The target is thioredoxin, from Bacillota (the sequence may be one domain of it): MDNFEEIHNIEEYKTVIQTRCIILFTANWCPDCMFIKPFIGDVAKNNPEFKYYMINRDLMIDLCKELDIMGIPSFVAYDHGLEIGRFVSKLRKTREEIEKFIESVK

The starting antibody Fv, numbered sequentially along each chain: VH: EVQLQQSGAELVKPGASVKLSCTASGFIFDFRFLHWVKQRPEQGLEWIGRINLVLGDTKYDPKFQGKATITADTSSNAAYLQLSSLTSEDTAVYFCARFLAPRDYWGQGTLVTVSS VL: DIVLTQSPASLAVSLGQRATISCRASESFSSGRVSLMHWYQQKPGQPPKLLIYRVSELASGIPTRFSGSGSRTDFTLTINPVEADDVATYYCQQASSYTVAFGGGTKLEIK

This is the structural model for those sequences.
Amino acid sequence: MDNFEEIHNIEEYKTVIQTRCIILFTANWCPDCMFIKPFIGDVAKNNPEFKYYMINRDLMIDLCKELDIMGIPSFVAYDHGLEIGRFVSKLRKTREEIEKFIESVK
Amino acid sequence: EVQLQQSGAELVKPGASVKLSCTASGFIFDFRFLHWVKQRPEQGLEWIGRINLVLGDTKYDPKFQGKATITADTSSNAAYLQLSSLTSEDTAVYFCARFLAPRDYWGQGTLVTVSS
Amino acid sequence: DIVLTQSPASLAVSLGQRATISCRASESFSSGRVSLMHWYQQKPGQPPKLLIYRVSELASGIPTRFSGSGSRTDFTLTINPVEADDVATYYCQQASSYTVAFGGGTKLEIK
């Protein structure tokens, strides 16, 4: 995904959450994740206040369980180690809904 | 499944020091913050301080500066609160906690009694 | 230094009625647009239990008769309707990456 840097392990996750960032939880098999792929890079580019990362849920399942990520695609926002917001559900997420979420945590 | 287990009750004399422990199980211990909270009998909650389990830095409420020292040992999944120069005002229950919305985790509390 | 002032210090409410608890912060404390205000319930002999986080979000397993609102420095916890199980002390909390403060607490009783 354009403008999203992949996190591969828990140590990378621990490091990136010490900044002001948004993490996308996704999977390659996920149709709703494919739905956001064409536009999500532009959403990140247009909202440069955050750094953007992605996690493959299937490679980091224990972290997803710990964070209570109950569906994908899902978003969690961080600031200096603190979770400041989340947009977590099993539902398909539109560009407008994702932009509204980002605006709410700016 | 996630638990913060605290060390047992302490009975100590004025002027002594005490070191309390908080051990985590059932979750990834060494990310985000671990906090210590004081509660005197029949009184409210007072934040003592916290440690960033990733960066290792600490922050304290000014009232506890010089009184409290927070440390962690990630190899044993434990955090510690040391209280120095104990007085009767230090008689309280001490909680360790992780403030992780949408779920918090709190230890069961450790009673410290300072008896003259 | 953030000071949280809760009011009232205690209240007695009839079963089935509304209870309203106020928390006022000495200054605004946020991450960007996010108010870092939370509410806890504590029963005797137990650690505090999270009810509401980030002003208005229900914590896991908390019934919808608990709700939170407010902005900037003025925040409210509402319990509607009050049930017998709600006899407890309630605390507001501001929690950032650097500092945490608790309100003085509000004891709720059934009259």
């Amino acid at each position: 995904m354009d403008n999203f840097e992949e996190i591969h392990n828990i140590e990378e996750y621990k490091t990136v959450i010490q900044t002001r960032c948004i993490i996308l939880f996704t999977a390659n098999w996920c149709p709703d994740c494919m739905f956001i792929k064409p536009f999500i890079g532009d959403v990140a580019k247009n909202n440069p206040e955050f750094k953007y990362y992605m996690i493959n849920r299937d490679l980091m399942i224990d972290l997803c369980k710990e964070l209570d990520i109950m569906g994908i695609p899902s978003f969690v926002a961080y600031d200096h180690g603190l979770e400041i917001g989340r947009f977590v559900s099993k539902l398909r997420k539109t560009r407008e809904e994702i932009e509204k979420f980002i605006e709410s945590v700016k | 499944e996630v638990q913060l287990q605290q060390s047992g009750a302490e009975l100590v004399k004025p002027g002594a020091s005490v070191k309390l422990s908080c051990t985590a199980s059932g979750f990834i211990f060494d990310f985000r913050f671990l906090h210590w909270v004081k509660q005197r009998p029949e009184q409210g909650l007072e934040w003592i301080g916290r440690i960033n389990l990733v960066l290792g830095d600490t922050k304290y409420d000014p009232k506890f500066q010089g009184k409290a020292t927070i440390t962690a040992d990630t190899s044993s999944n434990a955090a510690y609160l040391q209280l120095s120069s104990l007085t009767s005002e230090d008689t309280a229950v001490y909680f360790c906690a992780r403030f992780l919305a949408p779920r918090d985790y709190w230890g069961q509390g450790t009673l410290v009694t300072v008896s003259s | 230094d953030i000071v949280l002032t809760q009011s009232p210090a205690s209240l007695a409410v009839s079963l089935g009625q509304r209870a309203t608890i106020s928390c006022r912060a000495s200054e605004s404390f946020s991450s960007g647009r996010v108010s870092l205000m939370h509410w806890y319930q504590q029963k005797p002999g137990q650690p505090p239990k999270l009810l509401i986080y980030r002003v208005s979000e229900l914590a896991s397993g908390i019934p919808t008769r608990f709700s939170g609102s407010g902005s900037r420095t003025d925040f409210t916890l509402t319990i509607n309707p009050v049930e017998a199980d709600d006899v407890a002390t309630y605390y507001c909390q501001q929690a950032s990456s650097y500092t945490v403060a608790f309100g003085g607490g509000t004891k709720l009783e059934i009259k």

Every structure and binding effect described here was computed; nothing was measured.

### Design 1, H:F31L/H:L100S/L:Y53F

These three substitutions came out ahead in the prediction, and the variant became the working design. H:Phe31, in CDR-H1, had packed against target Tyr13, Lys14 and Glu66. H:Leu31 packed against Ile10, Tyr13, Lys14 and Leu63, probably a better match for an aliphatic side chain. H:100 (CDR-H3) and L:53 (framework) had no steady target contact before or after. H:Arg98 gained a salt bridge with Glu66.

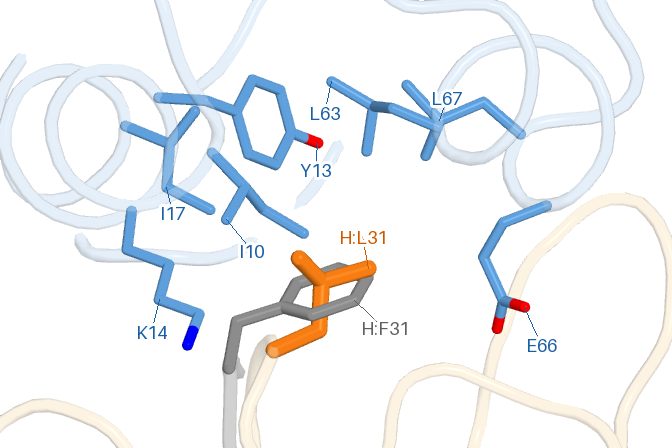
H:F31L beside target Ile10, Tyr13, Lys14, Leu63 and Glu66, with the old side chain gray, the new one orange and the target's residues blue. In every panel, a dashed line is a polar contact in that particular model; the discussion ignores those that don't recur across predictions.

### Design 2, H:I28D/L:R33G/L:V34I

This trio scored far below the working design, which stayed as it was. H:Ile28 (CDR-H1) had packed on Ile10, Leu63 and Glu66. In CDR-L1, L:Arg33 had held Glu103 through a salt bridge and hydrogen bonds, and L:Val34 had packed on Ile84 and Val105. The variant's complex could not be placed reliably, so its new contacts are unknown. One suspect is H:Asp28, which would bring negative charge toward Glu66.

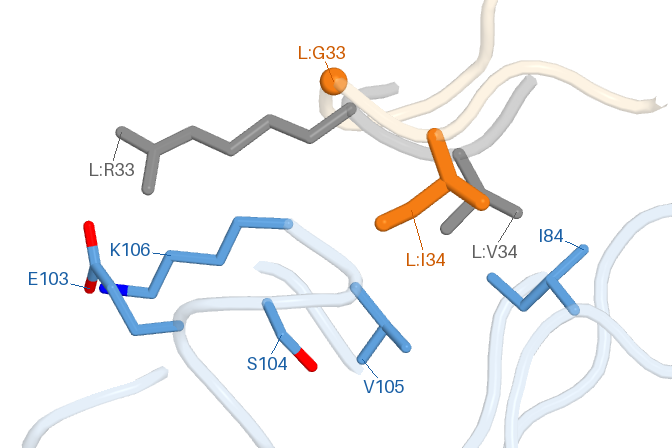
L:V34I and L:R33G near target Ile84, Glu103 and Val105, with the variant laid onto the earlier design's pose.

### Design 3, L:S31M/L:V34I

The pair was predicted to impair binding, and the working design was kept. L:Ser31 (CDR-L1) had hydrogen-bonded to target Arg20 and Asp79. L:Met31 packed on Asp79 and Ile84 instead, while L:Ile34 kept Val105 but lost Ile84. Methionine cannot replace serine's polar contacts with two charged residues, which may be part of the cost.

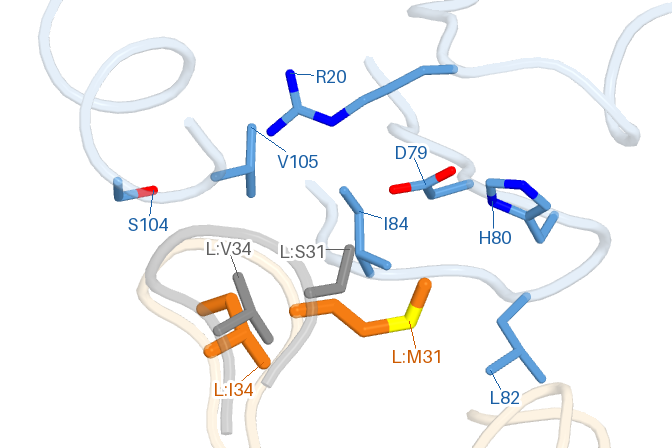
L:S31M and L:V34I beside target Arg20, Asp79, Ile84 and Val105.

### Design 4, H:N52R/L:S31K/L:S96N

Together these were strongly harmful in the prediction, so nothing was carried forward. H:Arg52 (CDR-H2) kept the hydrogen bond to Gln18 and added one to the backbone of His80. L:Lys31 lost serine's bonds to Arg20 and Asp79 and only grazed Lys106. L:96 (CDR-L3) stayed in slight contact with Leu82. Elsewhere, L:Arg33 lost its salt bridge with Glu103 and sat near Arg20, and H:Arg32 lost its bond to Tyr13. Added positive charge near Arg20 and Lys106 is a plausible problem.

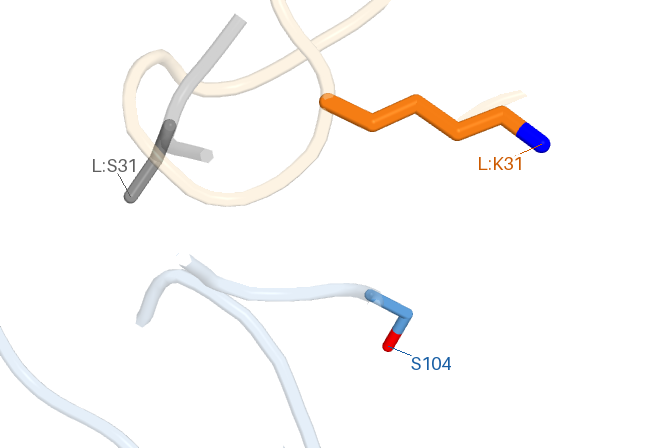
L:S31K with target Ser104, the old binder laid onto the new pose.

### Design 5, H:R32Y/H:F33I

This pair was superior by the score and became the new working design. Both positions are in CDR-H1. H:Arg32 had hydrogen-bonded to Tyr13 and Tyr78, whereas H:Tyr32 hydrogen-bonded to and packed on Glu66. H:Phe33 had packed on Gly81 and Leu82; H:Ile33 made only light contact with His80 and Gly81. L:Tyr98 gained packing on His80, while L:Arg54 lost its salt bridge with Glu83, H:Leu31 lost Leu63 and L:Val34 lost Ile84. Tyrosine's mix of ring and hydroxyl probably suited Glu66.

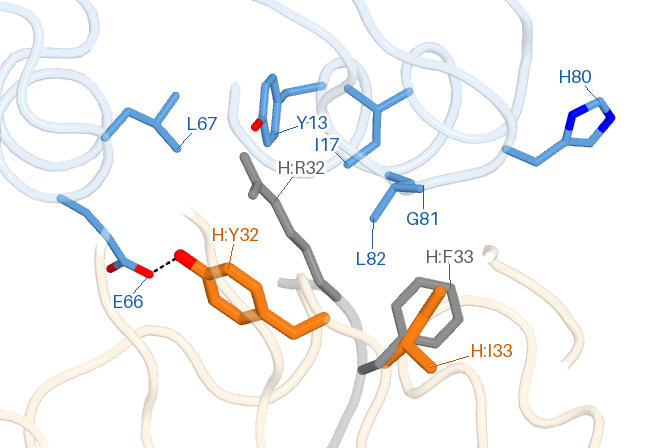
H:R32Y and H:F33I beside target Tyr13, Glu66, His80, Gly81 and Leu82.

### Design 6, H:D30K/H:V54N/L:V34S

The variant fell far behind in the prediction, leaving the working design in place. H:Asp30 (CDR-H1) had formed a salt bridge with target Lys14, H:Val54 (CDR-H2) had packed on Lys14 and Gln18, and L:Val34 had packed on Val105. No trustworthy placement emerged for the variant. Putting lysine where aspartate had faced Lys14 would likely swap attraction for repulsion.

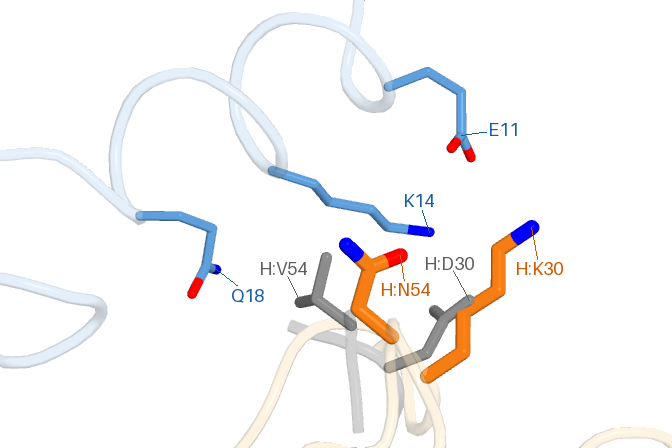
H:V54N and H:D30K near target Glu11, Lys14 and Gln18, with the variant laid onto the earlier design's pose.

### Design 7, L:R33V/L:V34A/L:A95L

All three light-chain substitutions were carried forward, as the set was predicted to improve binding. L:Arg33 had bonded to Glu103 and packed on Lys106; L:Val33 made no steady contact. L:Ala34 moved from Val105 to Asp79 and Ile84. L:Ala95 (CDR-L3) had only grazed Leu82, while L:Leu95 packed on it, a sensible nonpolar match. H:Pro102 gained Arg86, L:Leu36 gained Ile84 and L:Arg54 gained Gly85, though H:Leu31 lost Lys14.

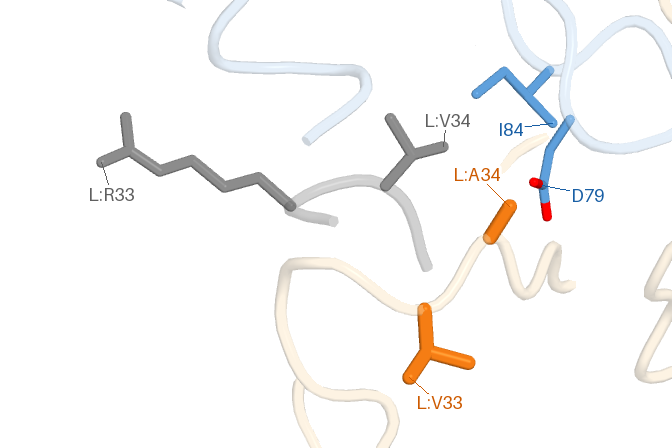
L:V34A and L:R33V near target Asp79 and Ile84, with the old binder laid onto the new pose.

### Design 8, H:L31R/H:Y32S/H:N52Y

By a wide margin, this one scored below the working design, which was retained. H:Leu31 had packed on Tyr13, H:Tyr32 had hydrogen-bonded to and packed on Glu66, and H:Asn52 had hydrogen-bonded to Gln18. The variant's pose was too uncertain to read. Serine is too small to replace tyrosine's packing, which may have contributed.

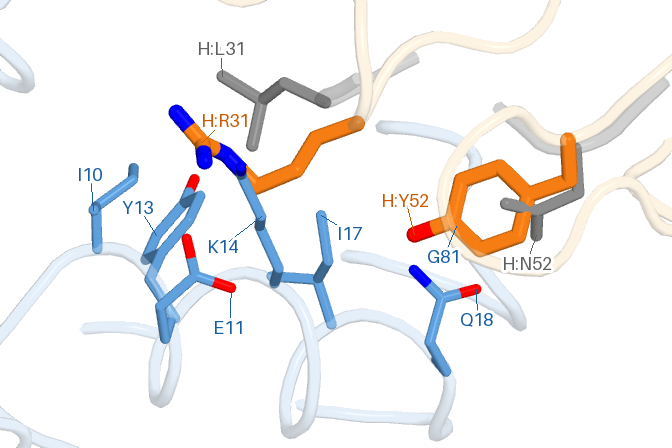
H:L31R and H:N52Y near target Tyr13, Lys14 and Gln18, with the variant laid onto the earlier design's pose.

### Design 9, H:F27W/L:S96T

The prediction called this pair harmless but no improvement, so the working design did not change. H:27 (CDR-H1) lightly touched Glu66 as phenylalanine and as tryptophan. L:96 likewise stayed in slight contact with Leu82. With the contacts unchanged, a neutral result is unsurprising.

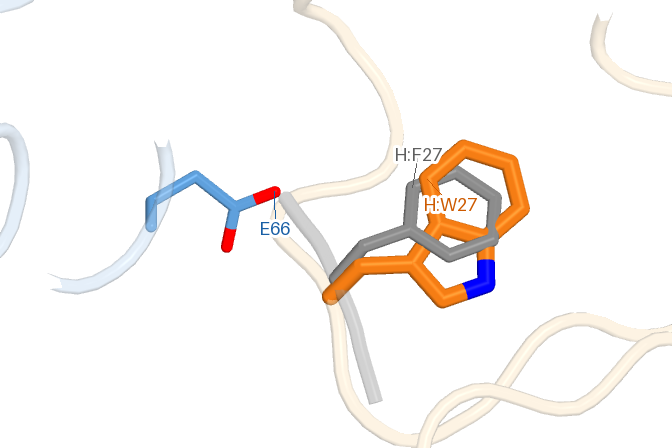
H:F27W beside target Glu66.

### Design 10, H:L31R/H:Y32W/H:P102A

This combination was predicted to be severely harmful and was dropped. H:Arg31 packed on Tyr13 and Lys14 and formed a salt bridge with Glu66. H:Trp32, however, had no steady contact, and H:Ala102 (CDR-H3) lost proline's packing on Arg86. H:Ala101 gained a backbone-to-backbone hydrogen bond with Glu83 and packing on Glu83 and Ile84. Losing tyrosine's contacts with Glu66 may have outweighed these gains.

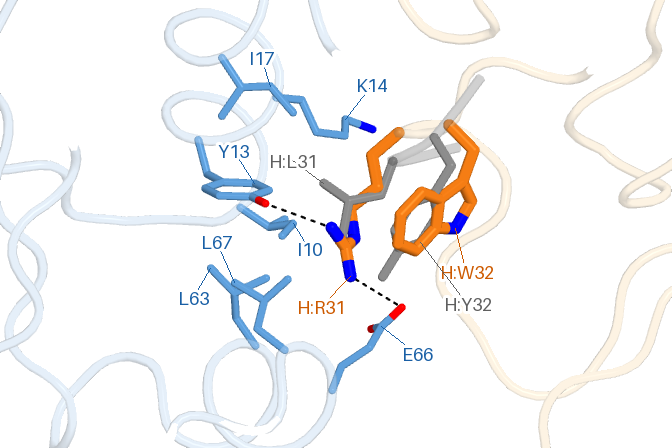
H:L31R and H:Y32W beside target Tyr13, Lys14 and Glu66.

### Design 11, H:F27Y/L:Y98E

Here the score barely moved, and the working design stood. H:Tyr27 kept the faint contact with Glu66. L:Tyr98 (CDR-L3) had packed on His80, but L:Glu98 touched nothing steadily. H:Asp30 gained packing on Lys14 and H:Leu31 on Glu66, which may have offset that loss.

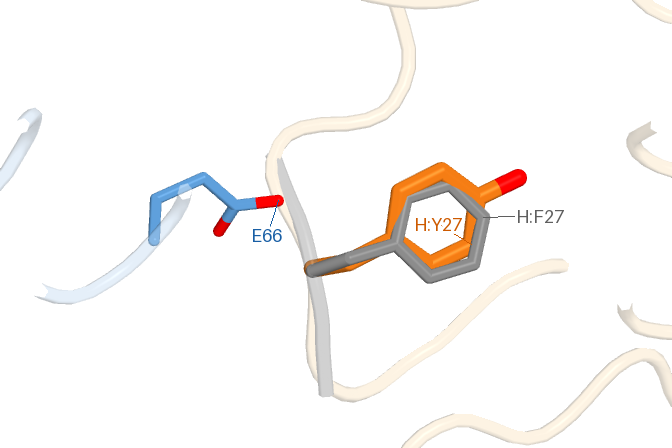
H:F27Y beside target Glu66.

### Design 12, H:V54G/L:S97A

Predicted binding was again about level, so the working design remained. H:Val54 had packed on Lys14 and Gln18; H:Gly54 only brushed Gln18. L:97 (CDR-L3) packed on His80 with either residue. H:Asp30 and H:Leu31 gained packing on Lys14 and H:Ile33 on Leu82, while H:Pro102 lost Arg86. These shifts may roughly cancel.

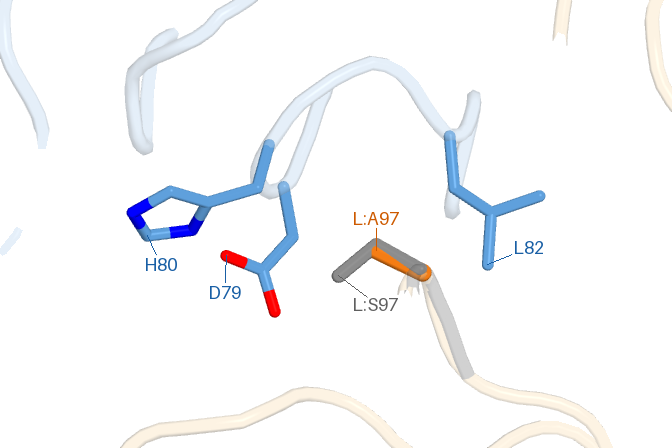
L:S97A beside target Asp79, His80 and Leu82.

### Design 13, H:I28D/L:G32S

This pair came out far behind in the prediction and was not kept. H:Ile28 had packed on Glu66 and hydrogen-bonded to it through its own backbone. H:Asp28 lost both contacts and formed a salt bridge with Lys14. L:32 (CDR-L1) went from lightly touching Arg20 to no steady contact. L:Arg54 gained a salt bridge with Glu83, and H:Pro102 lost Arg86. Negative charge near Glu66 is again a likely liability.

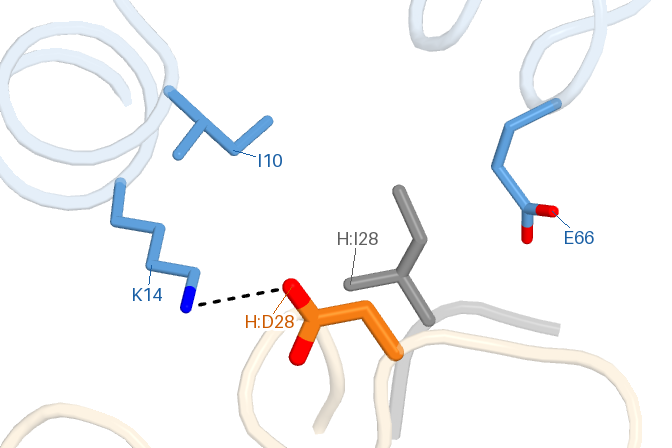
H:I28D beside target Ile10, Lys14 and Glu66.

### Design 14, H:L31T/H:I33W

The two substitutions were heavily inferior by the score, and the working design held. H:Thr31 packed on Tyr13 and Lys14, and H:Trp33 on Gly81 and Leu82. Between them, H:Tyr32 left Glu66 to hydrogen-bond to Tyr13 and pack on Tyr13 and Ile17. L:Ala34 lost Asp79. The much bulkier tryptophan may have disturbed its neighbor, though the pair cannot be separated.

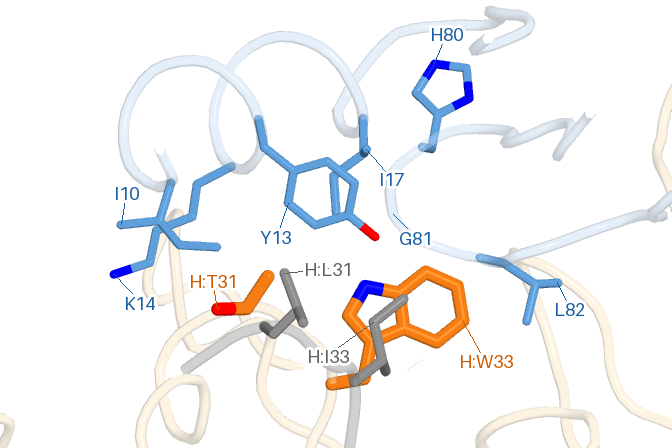
H:L31T and H:I33W beside target Tyr13, Lys14, Gly81 and Leu82.

### Design 15, H:Y32F/H:F99I/L:G32N

Binding was predicted to be impaired, and the working design was kept. H:Phe32 still packed on Glu66 but lost the hydrogen bond, as expected without a hydroxyl. H:Ile99 (CDR-H3) lost a slight contact with Leu82, and L:Asn32 grazed Asp79 rather than Arg20. H:Arg98 gained a salt bridge with Glu66, while H:Ile33 lost Gly81.

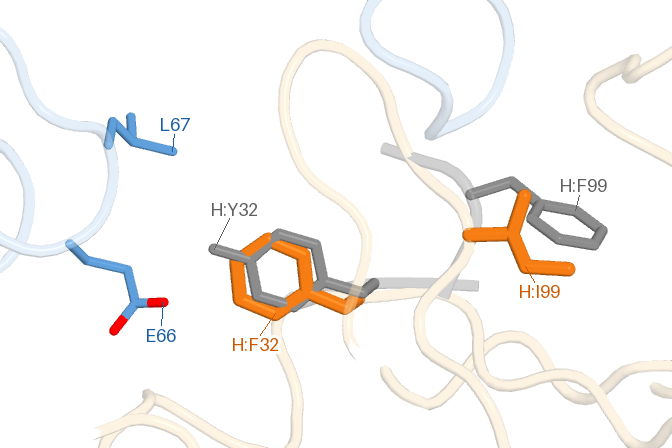
H:Y32F and H:F99I beside target Glu66 and Leu67.

### Design 16, H:F27H/H:L55F/L:S31R

This set also scored below the working design and was set aside. H:His27 still only touched Glu66, H:Phe55 (CDR-H2) packed on Gln18 as leucine had, and L:31 had no steady contact before or after. H:Val54 lost its packing on Gln18. These contacts do not clearly explain the drop.

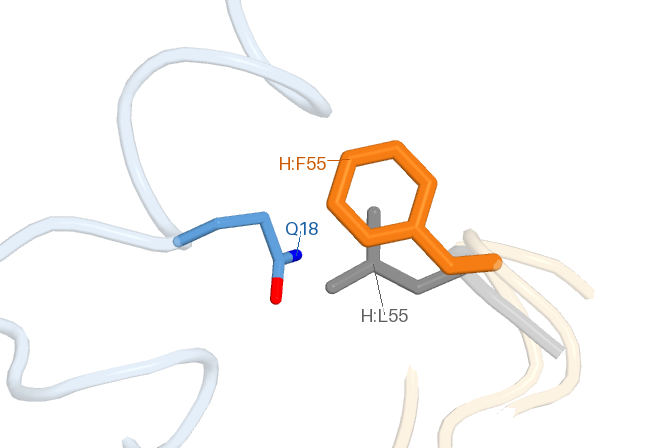
H:L55F beside target Gln18.

### The overall best

The best design was the one reached with L:R33V/L:V34A/L:A95L, which also carried the substitutions from designs 1 and 5. It was predicted to bind far better than the start: VH: EVQLQQSGAELVKPGASVKLSCTASGFIFDLYILHWVKQRPEQGLEWIGRINLVLGDTKYDPKFQGKATITADTSSNAAYLQLSSLTSEDTAVYFCARFSAPRDYWGQGTLVTVSS VL: DIVLTQSPASLAVSLGQRATISCRASESFSSGVASLMHWYQQKPGQPPKLLIFRVSELASGIPTRFSGSGSRTDFTLTINPVEADDVATYYCQQLSSYTVAFGGGTKLEIK

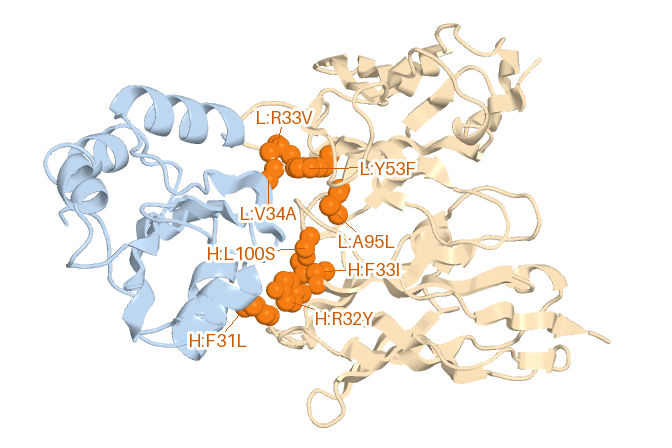
The whole final complex, with the target pale blue, the binder pale orange and the side chains that differ from the start as orange spheres.

### What this target wants from a binder

The predictions favor a heavy chain that meets target Tyr13, Lys14, Gln18 and Glu66, and a light chain that covers Asp79 to Gly85. Every design changed several residues at once, so these lessons are tentative.

H:32 has the most consistent pattern: tyrosine, with both ring and hydroxyl, was favored over arginine, serine, tryptophan and phenylalanine. The predictions also favor leucine at H:31, isoleucine at H:28 and H:33, acidic H:Asp30 facing Lys14, and H:Asn52 bonding to Gln18. On the light chain, they favor small L:Ala34 and nonpolar L:Leu95 against Leu82. L:Arg33's bonds to Glu103 appeared dispensable in the set that removed them.

H:27, H:54 and L:96 to L:98 tolerated at least one change, although H:V54N belonged to a set that did badly. What to avoid is mainly misplaced charge: aspartate at H:28 near Glu66, lysine at H:30 against Lys14, and perhaps lysine or arginine at L:31. Tryptophan at H:33 also looks risky.